A phenylalanine on a strand near the N-terminus stands out in this binding site, which is otherwise built largely from helices. The target is a bacterial plasmid stabilization system protein, or possibly one domain of it, and the binder is a nanobody. All structures and outcomes here are computed, not measured.

Target sequence: MLNLTFHPDLSQEIKSSYDWYQLQAKGLGDDFIKELEPAFKTILALPRTWPKFGANHHRFLLSRFPFSVIYQVHSDNLYVIAIMHNSKNPGYWLKRG

Starting nanobody: EVQLVESGGGLVRAGGSLRLSCAASLRSLEFRLSTMGWFRQDPGKEREFVAAIIILADSTSYPDSVKGRFTISKDNARNAVYLQMNNLKPEDTAVYYCAVSLGFSTRIEAYKYWGQGTQVTVSS

The two are predicted to dock like this:
Amino acid sequence: MLNLTFHPDLSQEIKSSYDWYQLQAKGLGDDFIKELEPAFKTILALPRTWPKFGANHHRFLLSRFPFSVIYQVHSDNLYVIAIMHNSKNPGYWLKRG
Amino acid sequence: EVQLVESGGGLVRAGGSLRLSCAASLRSLEFRLSTMGWFRQDPGKEREFVAAIIILADSTSYPDSVKGRFTISKDNARNAVYLQMNNLKPEDTAVYYCAVSLGFSTRIEAYKYWGQGTQVTVSS
């Protein structure tokens, strides 16, 4: 089982998205967070199955929310680079890897 | 400031079990975006890593000394983590501390808030 690690900026990015959804509807941010745990478990079970996104990244689409988990597979860890809104330009995270 | 309340320590015979609890004074989102850990310390020694969990991902880690015997788990509803300690040995005797990092790092330097500790004593 690969070790799961996260880029340091992710907690604030997730918080920002959570706060936005909570403003749209009560509990919607909670639903956004709830989808993340099973997404990570699915990725860890089959780390190389999900579509490549550029040369060194993979992209896992969330089902209910228009977000993607962007990650790299290293020899001993799975490194989560971003949880990106699908309409965003990927440039902001390209140097995280 | 974050307060951590540990419970569940005590005296137990070798081979026995204990379950430690740690409740965090975090809001639900803050807890979900945190990493919680258990550490232990003998007098005069450095704190030793025992277990960690990245709450958001339910991702756990353990050193070889406890792997297979100890299990960390979370309770999102109570903003709490638990340490189930099975097959206890005299060398597991220590003060056990709960700690929290307000991010996803499991490194000891990232844990900014610590509980007061709970004594675990394993007699032969």
């Amino acid at each position: 089982m690969l070790n799961l690690t996260f880029h340091p900026d992710l907690s604030q990015e997730i918080k920002s998205s959570y706060d936005w959804y909570q403003l749209q509807a009560k509990g919607l941010g909670d639903d956004f967070i709830k989808e993340l745990e099973p997404a990570f478990k699915t990725i860890l079970a089959l780390p190389r199955t999900w579509p490549k996104f550029g040369a060194n990244h993979h992209r896992f689409l969330l089902s209910r929310f228009p977000f993607s988990v962007i990650y790299q597979v290293h020899s001993d860890n799975l490194y989560v680079i971003a949880i990106m809104h699908n309409s965003k330009n990927p440039g902001y995270w390209l140097k995280r890897g | 400031e974050v307060q951590l309340v540990e419970s569940g320590g005590g005296l137990v015979r070798a081979g026995g079990s204990l379950r430690l609890s740690c409740a965090a004074s975090l809001r639900s989102l803050e807890f979900r975006l945190s990493t919680m850990g258990w550490f232990r310390q003998d007098p005069g020694k450095e704190r030793e890593f025992v277990a960690a969990i990245i709450i958001l991902a339910d991702s756990t880690s353990y050193p070889d000394s406890v792997k297979g015997r100890f299990t960390i788990s979370k309770d999102n509803a109570r903003n709490a983590v638990y340490l189930q300690m099975n097959n206890l040995k005299p060398e597991d005797t220590a003060v056990y501390y709960c700690a929290v990092s307000l991010g996803f790092s499991t490194r000891i330097e990232a844990y900014k808030y610590w509980g007061q500790g709970t004594q675990v004593t394993v007699s032969s």

Numbering runs sequentially along each chain and follows no antibody scheme. That phenylalanine is target Phe6, and the nanobody's CDR2 and CDR3 loops both meet it, while CDR1 lies against the helices. Each step makes one or more replacements in the best design so far and is compared with that design.

## Step 1: L29F and S59D

Problem: Binder Leu29 in CDR1 rests against target Lys15, Tyr18 and Ile33, and binder Ser59 in CDR2 touches target Leu4. How does a design with phenylalanine and aspartate in their places fare?

Solution: It comes out behind in the prediction and is dropped. Phe29 loses target Ile33, and Asp59 only grazes target Leu4. Binder Ala57 and Phe104 also lose target Phe40 and Ile14, respectively. The ring may fit poorly, or a charge may be unwelcome beside leucine, but the two effects cannot be separated.

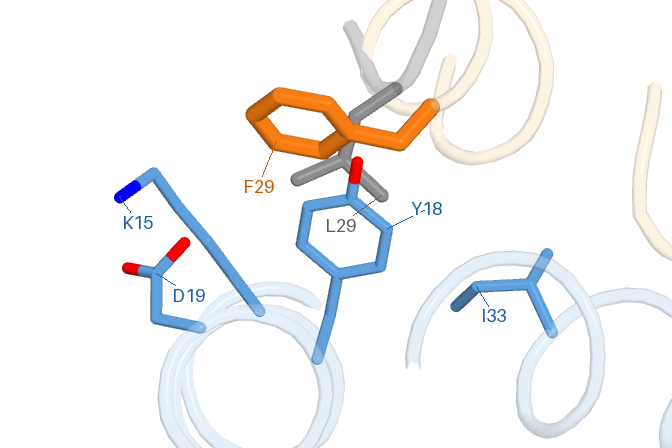
L29F with target Lys15, Tyr18, Asp19 and Ile33, showing the old side chain in gray, the new one in orange and target residues in blue. Dashes in these pictures mark polar contacts in a single prediction; a bond that most other predictions lack is treated as absent in the text.

## Step 2: A110D

Problem: Binder Ala110 in CDR3 has no lasting contact with the target. What does a negatively charged aspartate do here?

Solution: Predicted binding is about the same, and alanine stays. Asp110 makes no lasting contact either, so its charge probably faces solvent. Binder Ser59 loses target Leu4 at no evident cost.

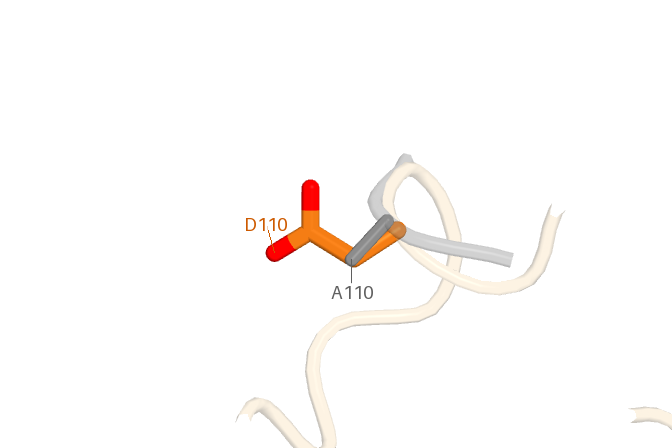
A110D, with no target residue near enough to draw.

## Step 3: I108P

Problem: Binder Ile108 in CDR3 does not engage the target. What follows when proline restricts the backbone there?

Solution: The two designs come out level in the prediction, and the replacement is not kept. Pro108 also stays off the target, and the loop seems to accommodate it.

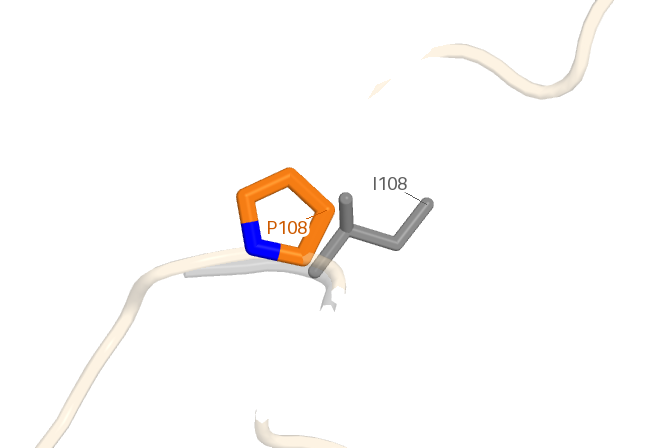
I108P, with no target residue in drawing range.

## Step 4: I54F and L102F

Problem: Binder Ile54 in CDR2 sits against target Phe6, while binder Leu102 in CDR3 just brushes target Ser11. What if both become phenylalanine?

Solution: The pair is computed to be strongly unfavorable and is discarded. The prediction cannot place the nanobody reliably, so there are no new contacts to read. A ring at position 54 might crowd target Phe6, though either replacement could be responsible.

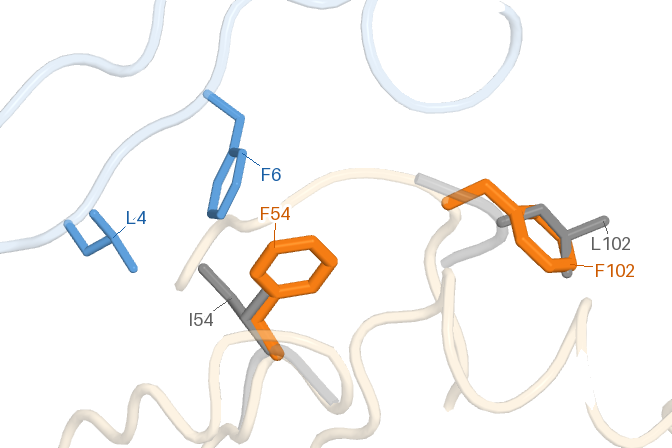
I54F and L102F laid onto the earlier design's pose, with target Leu4 and Phe6.

## Step 5: T106P

Problem: Binder Thr106 in CDR3 makes no consistent target contact. How does exchanging this small polar residue for proline affect the design?

Solution: Modelled binding is essentially unchanged, so threonine remains. Pro106 finds no partner either, which suggests that the interface depends little on this side chain.

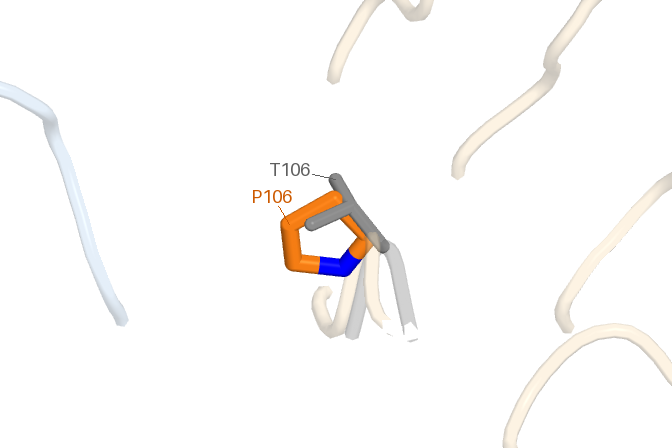
T106P, with no target residue close enough to show.

## Step 6: R32G

Problem: Binder Arg32 in CDR1 lies against target Ile33. What happens when glycine removes its side chain?

Solution: The replacement is expected to hurt and is set aside. Gly32 has no stable contact, and binder Ser59 and Phe104 lose target Leu4 and Ile14, respectively. Arginine's long hydrocarbon stem can cover a nonpolar neighbor, and losing that cover may be part of the cost.

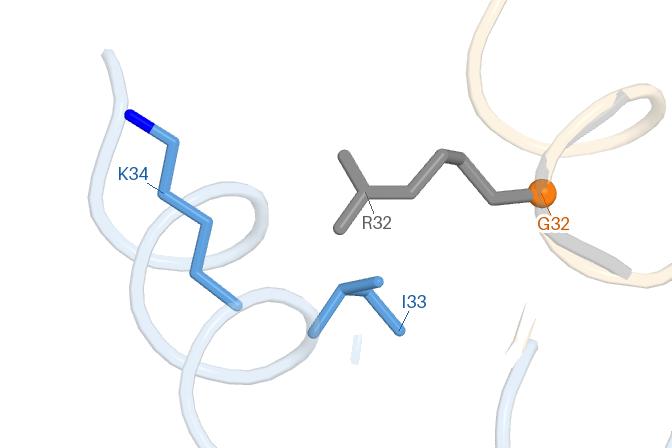
R32G with target Ile33 and Lys34.

## Step 7: R32L

Problem: Binder Arg32 is charged, and its partner, target Ile33, is nonpolar. How does leucine compare at position 32?

Solution: Leucine is predicted to diminish binding, so arginine stays. Leu32 hardly reaches target Ile33. Matching a neighbor's greasy character is apparently not enough, and arginine's length or charged tip may matter.

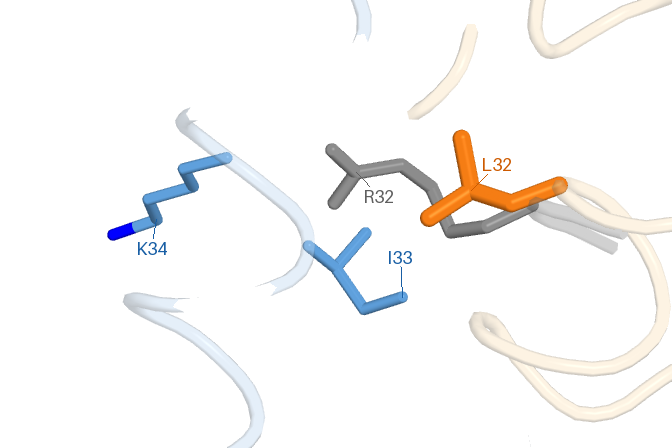
R32L with target Ile33 and Lys34.

## Step 8: L56N and D58G

Problem: In CDR2, binder Leu56 nestles against target Leu36 and Phe40. Binder Asp58 forms a salt bridge with target Lys41 but also touches the like-charged target Glu37. What do asparagine at 56 and glycine at 58 bring?

Solution: The variant comes out far behind in the prediction and is abandoned. No dependable binding geometry emerges. Putting a polar amide on a hydrophobic patch and deleting a salt bridge are both plausible causes, and their shares are unknown.

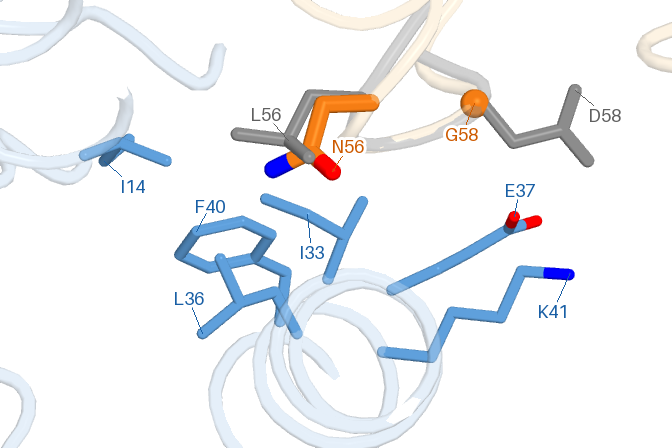
L56N and D58G laid onto the earlier design's pose, with target residues including Leu36, Glu37, Phe40 and Lys41.

## Step 9: L29A and L33I

Problem: In CDR1, binder Leu29 touches target Lys15, Tyr18 and Ile33, and binder Leu33 touches target Ile14 and Lys15. What results from alanine at 29 and isoleucine at 33?

Solution: The prediction is roughly a tie, and both leucines stay. Ala29 keeps only target Tyr18, while the binder's new Ile33 meets the target's Ile33. Binder Arg27 gains a hydrogen bond to target Tyr18, and binder Leu56 adds target Phe6 and Glu37. Binder Ala57 and Ser59 lose target Phe40 and Leu4, respectively. The gains may offset the losses.

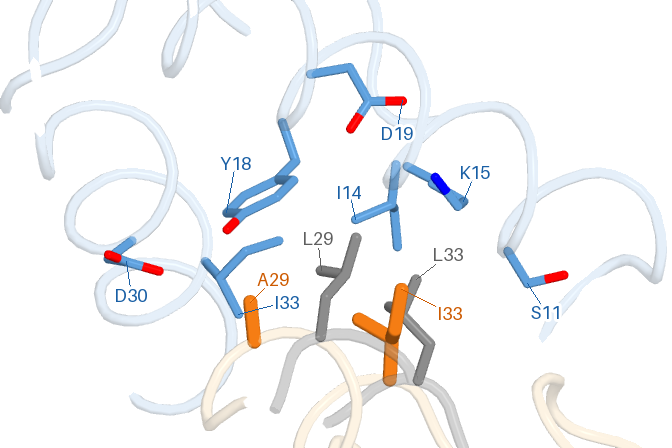
L29A and L33I with target residues including Ile14, Lys15, Tyr18 and Ile33.

## Step 10: L33S

Problem: Binder Leu33 leans on target Ile14 and Lys15. What is the effect of a small, polar serine?

Solution: Serine is expected to hurt badly and is not adopted. Ser33 holds no lasting target contact. This single replacement suggests that nonpolar bulk at binder position 33 is an important support for the interface.

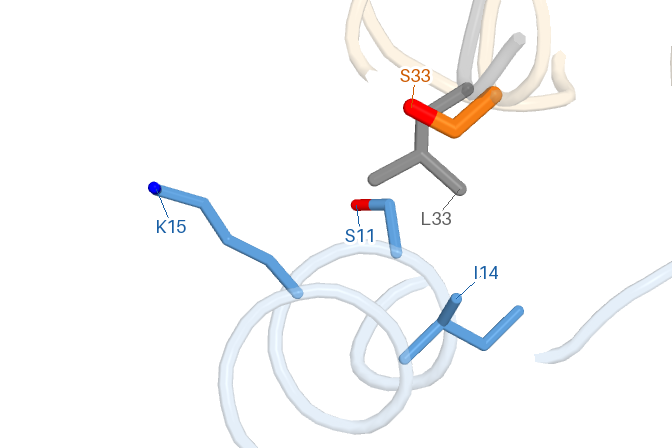
L33S with target Ser11, Ile14 and Lys15.

## Step 11: R32M and D58E

Problem: Binder Arg32 touches target Ile33, and binder Asp58 pairs with target Lys41 next to target Glu37. How do an uncharged methionine at 32 and a longer acid at 58 perform?

Solution: Together they are computed to be unfavorable, and neither is kept. Met32 still touches target Ile33, and Glu58 retains the salt bridge while leaving target Glu37. Binder Leu33 loses target Lys15, but the contacts offer no clear explanation.

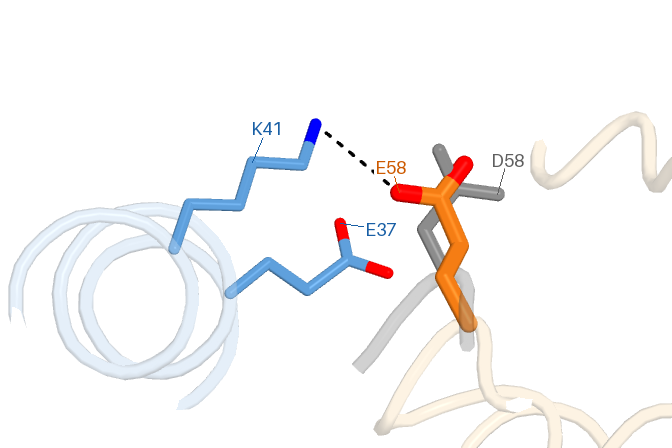
D58E with target Glu37 and Lys41.

## Step 12: S28P and F104L

Problem: Binder Ser28 in CDR1 has no stable target contact, while binder Phe104 in CDR3 touches target Phe6, Leu10, Ser11 and Ile14. What do proline at 28 and leucine at 104 do?

Solution: The pair is predicted to boost binding and enters the best design so far. Pro28 stays off the target, Leu104 touches only target Phe6 and Ser11, and binder Ser59 loses target Leu4. These contacts do not explain the gain. Proline may steady CDR1, or leucine may fit more comfortably, but neither is tested alone.

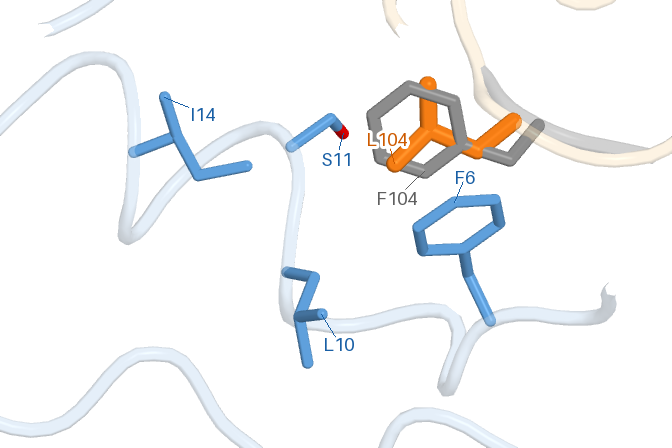
F104L with target Phe6, Leu10, Ser11 and Ile14.

## Step 13: L29I

Problem: Binder Leu29 contacts target Lys15, Tyr18 and Ile33. Isoleucine is the same size but branches nearer the backbone. How does it compare?

Solution: Isoleucine comes out ahead in the prediction and is carried forward. It has the same partners, and the only new feature is that binder Arg27 approaches the like-charged target Lys15, an unlikely source of benefit. A closer match of shape is a possible reason.

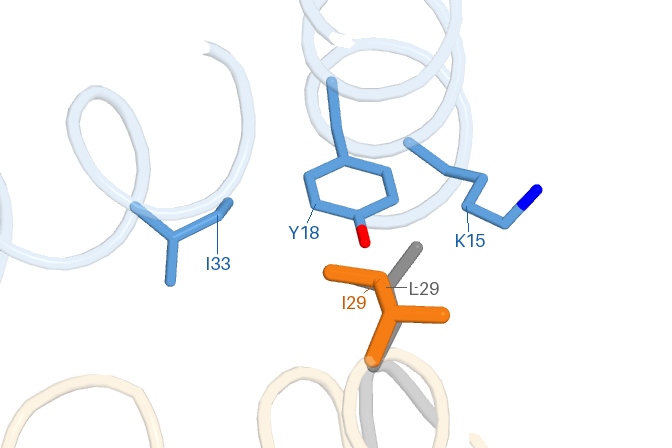
L29I with target Lys15, Tyr18 and Ile33.

## Step 14: I29V and L33H

Problem: Binder Ile29 meets target Lys15, Tyr18 and Ile33, and binder Leu33 meets target Ile14 and Lys15. What if they become valine and histidine, respectively?

Solution: The pair is predicted to diminish binding sharply and is rejected. The nanobody has no trustworthy placement. A polar histidine may suit position 33 poorly, as serine appears to, although the shorter valine could also contribute.

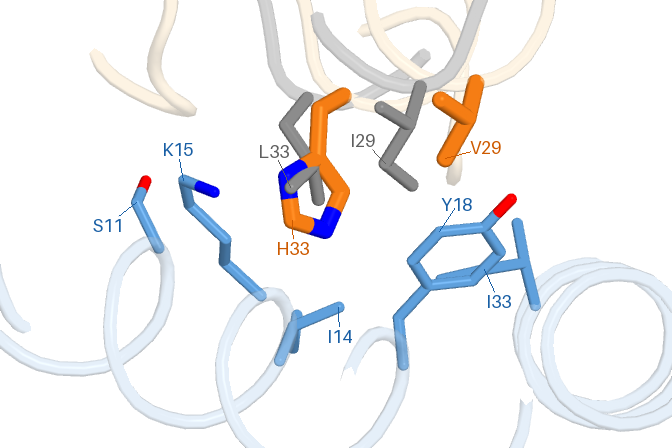
L33H and I29V with target Ser11, Ile14, Lys15, Tyr18 and Ile33.

## Step 15: R27S

Problem: Binder Arg27 in CDR1 sits near target Lys15, and both are positive. What does a neutral serine change?

Solution: The replacement is computed to make little difference, so arginine remains. Ser27 removes the like-charge pairing and makes no lasting contact. Any repulsion between these flexible side chains is probably weak.

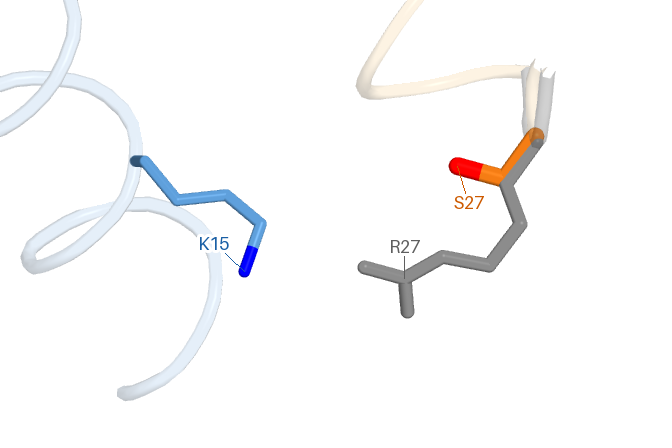
R27S with target Lys15.

## Step 16: S59F

Problem: Binder Ser59 touches target Leu4, a contact that comes and goes between models. How does a large aromatic phenylalanine fare here?

Solution: It is expected to help and joins the best design so far. Phe59 lies against target Asn3, Leu4 and Leu44, and binder Asp58 regains close packing with target Lys41. The ring likely covers nonpolar surface between strand and helix that serine is too small to span.

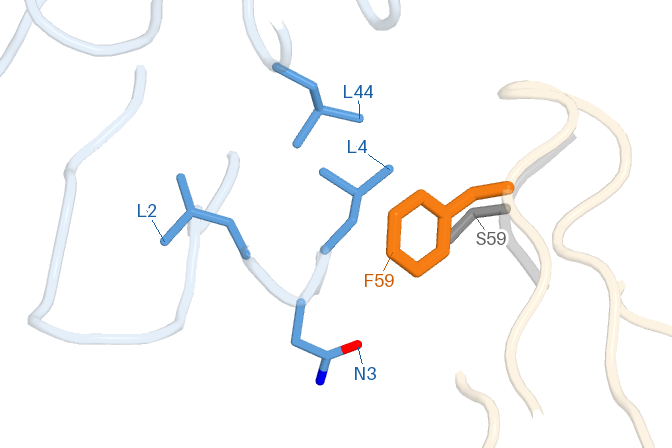
S59F with target Leu2, Asn3, Leu4 and Leu44.

## Step 17: A57Y and F59V

Problem: Binder Ala57 in CDR2 touches target Phe40, and binder Phe59 touches target Asn3, Leu4 and Leu44. What comes of enlarging the first to tyrosine and shrinking the second to valine?

Solution: The prediction puts this variant far behind, and it is dropped. No reliable bound arrangement is found. Tyrosine may be too large beside target Phe40, and valine may give up the ring's reach, but neither can be singled out.

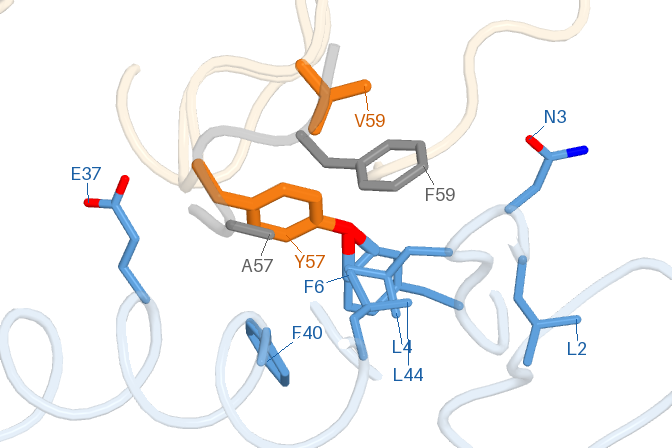
A57Y and F59V laid onto the earlier design's pose, with target residues including Leu4, Phe6, Phe40 and Leu44.

## What this target wants

The overall best design carries S28P, L29I, S59F and F104L. It comes out far ahead of the starting nanobody in the prediction, with a confidently modelled interface.

Final nanobody: EVQLVESGGGLVRAGGSLRLSCAASLRPIEFRLSTMGWFRQDPGKEREFVAAIIILADFTSYPDSVKGRFTISKDNARNAVYLQMNNLKPEDTAVYYCAVSLGLSTRIEAYKYWGQGTQVTVSS

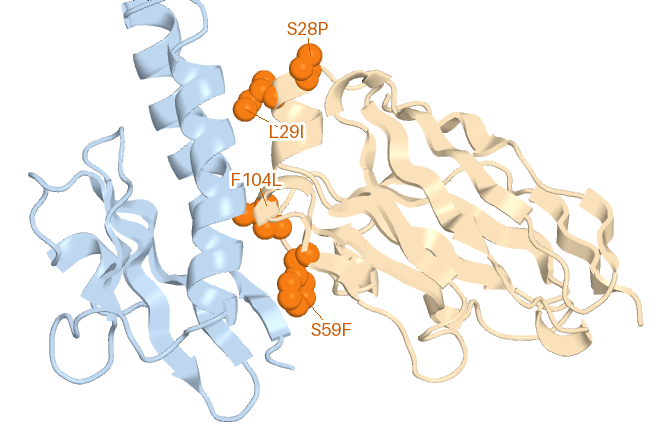
The final complex, with the target pale blue, the binder pale orange and side chains that differ from the start as orange spheres.

The predictions favor a mostly nonpolar binding face with well-matched side-chain shapes. In CDR1, that means isoleucine at 29 against target Lys15, Tyr18 and Ile33, arginine at 32 over target Ile33, and a leucine-sized hydrophobic residue at 33 beside target Ile14. In CDR2, they favor phenylalanine at 59, spanning target Leu4 and Leu44.

Evidence for the other interface positions comes only from paired replacements. The favored design sets the aliphatic binder residues Ile54 and Leu104 against target Phe6, with Leu104 arriving alongside binder Pro28. It places binder Leu56 and the small Ala57 on target Phe40, and binder Asp58 opposite target Lys41. The salt bridge from binder Lys74 to target Glu37 persists but is untested.

Replacements at binder positions 27, 106, 108 and 110 make little predicted difference. The predictions argue against a small polar residue at 33 and against shortening Arg32. Less directly, they disfavor large rings at 29, 54, 57 or 102, a charge at 59, and removing the hydrophobic side chain at 56 together with the acid at 58.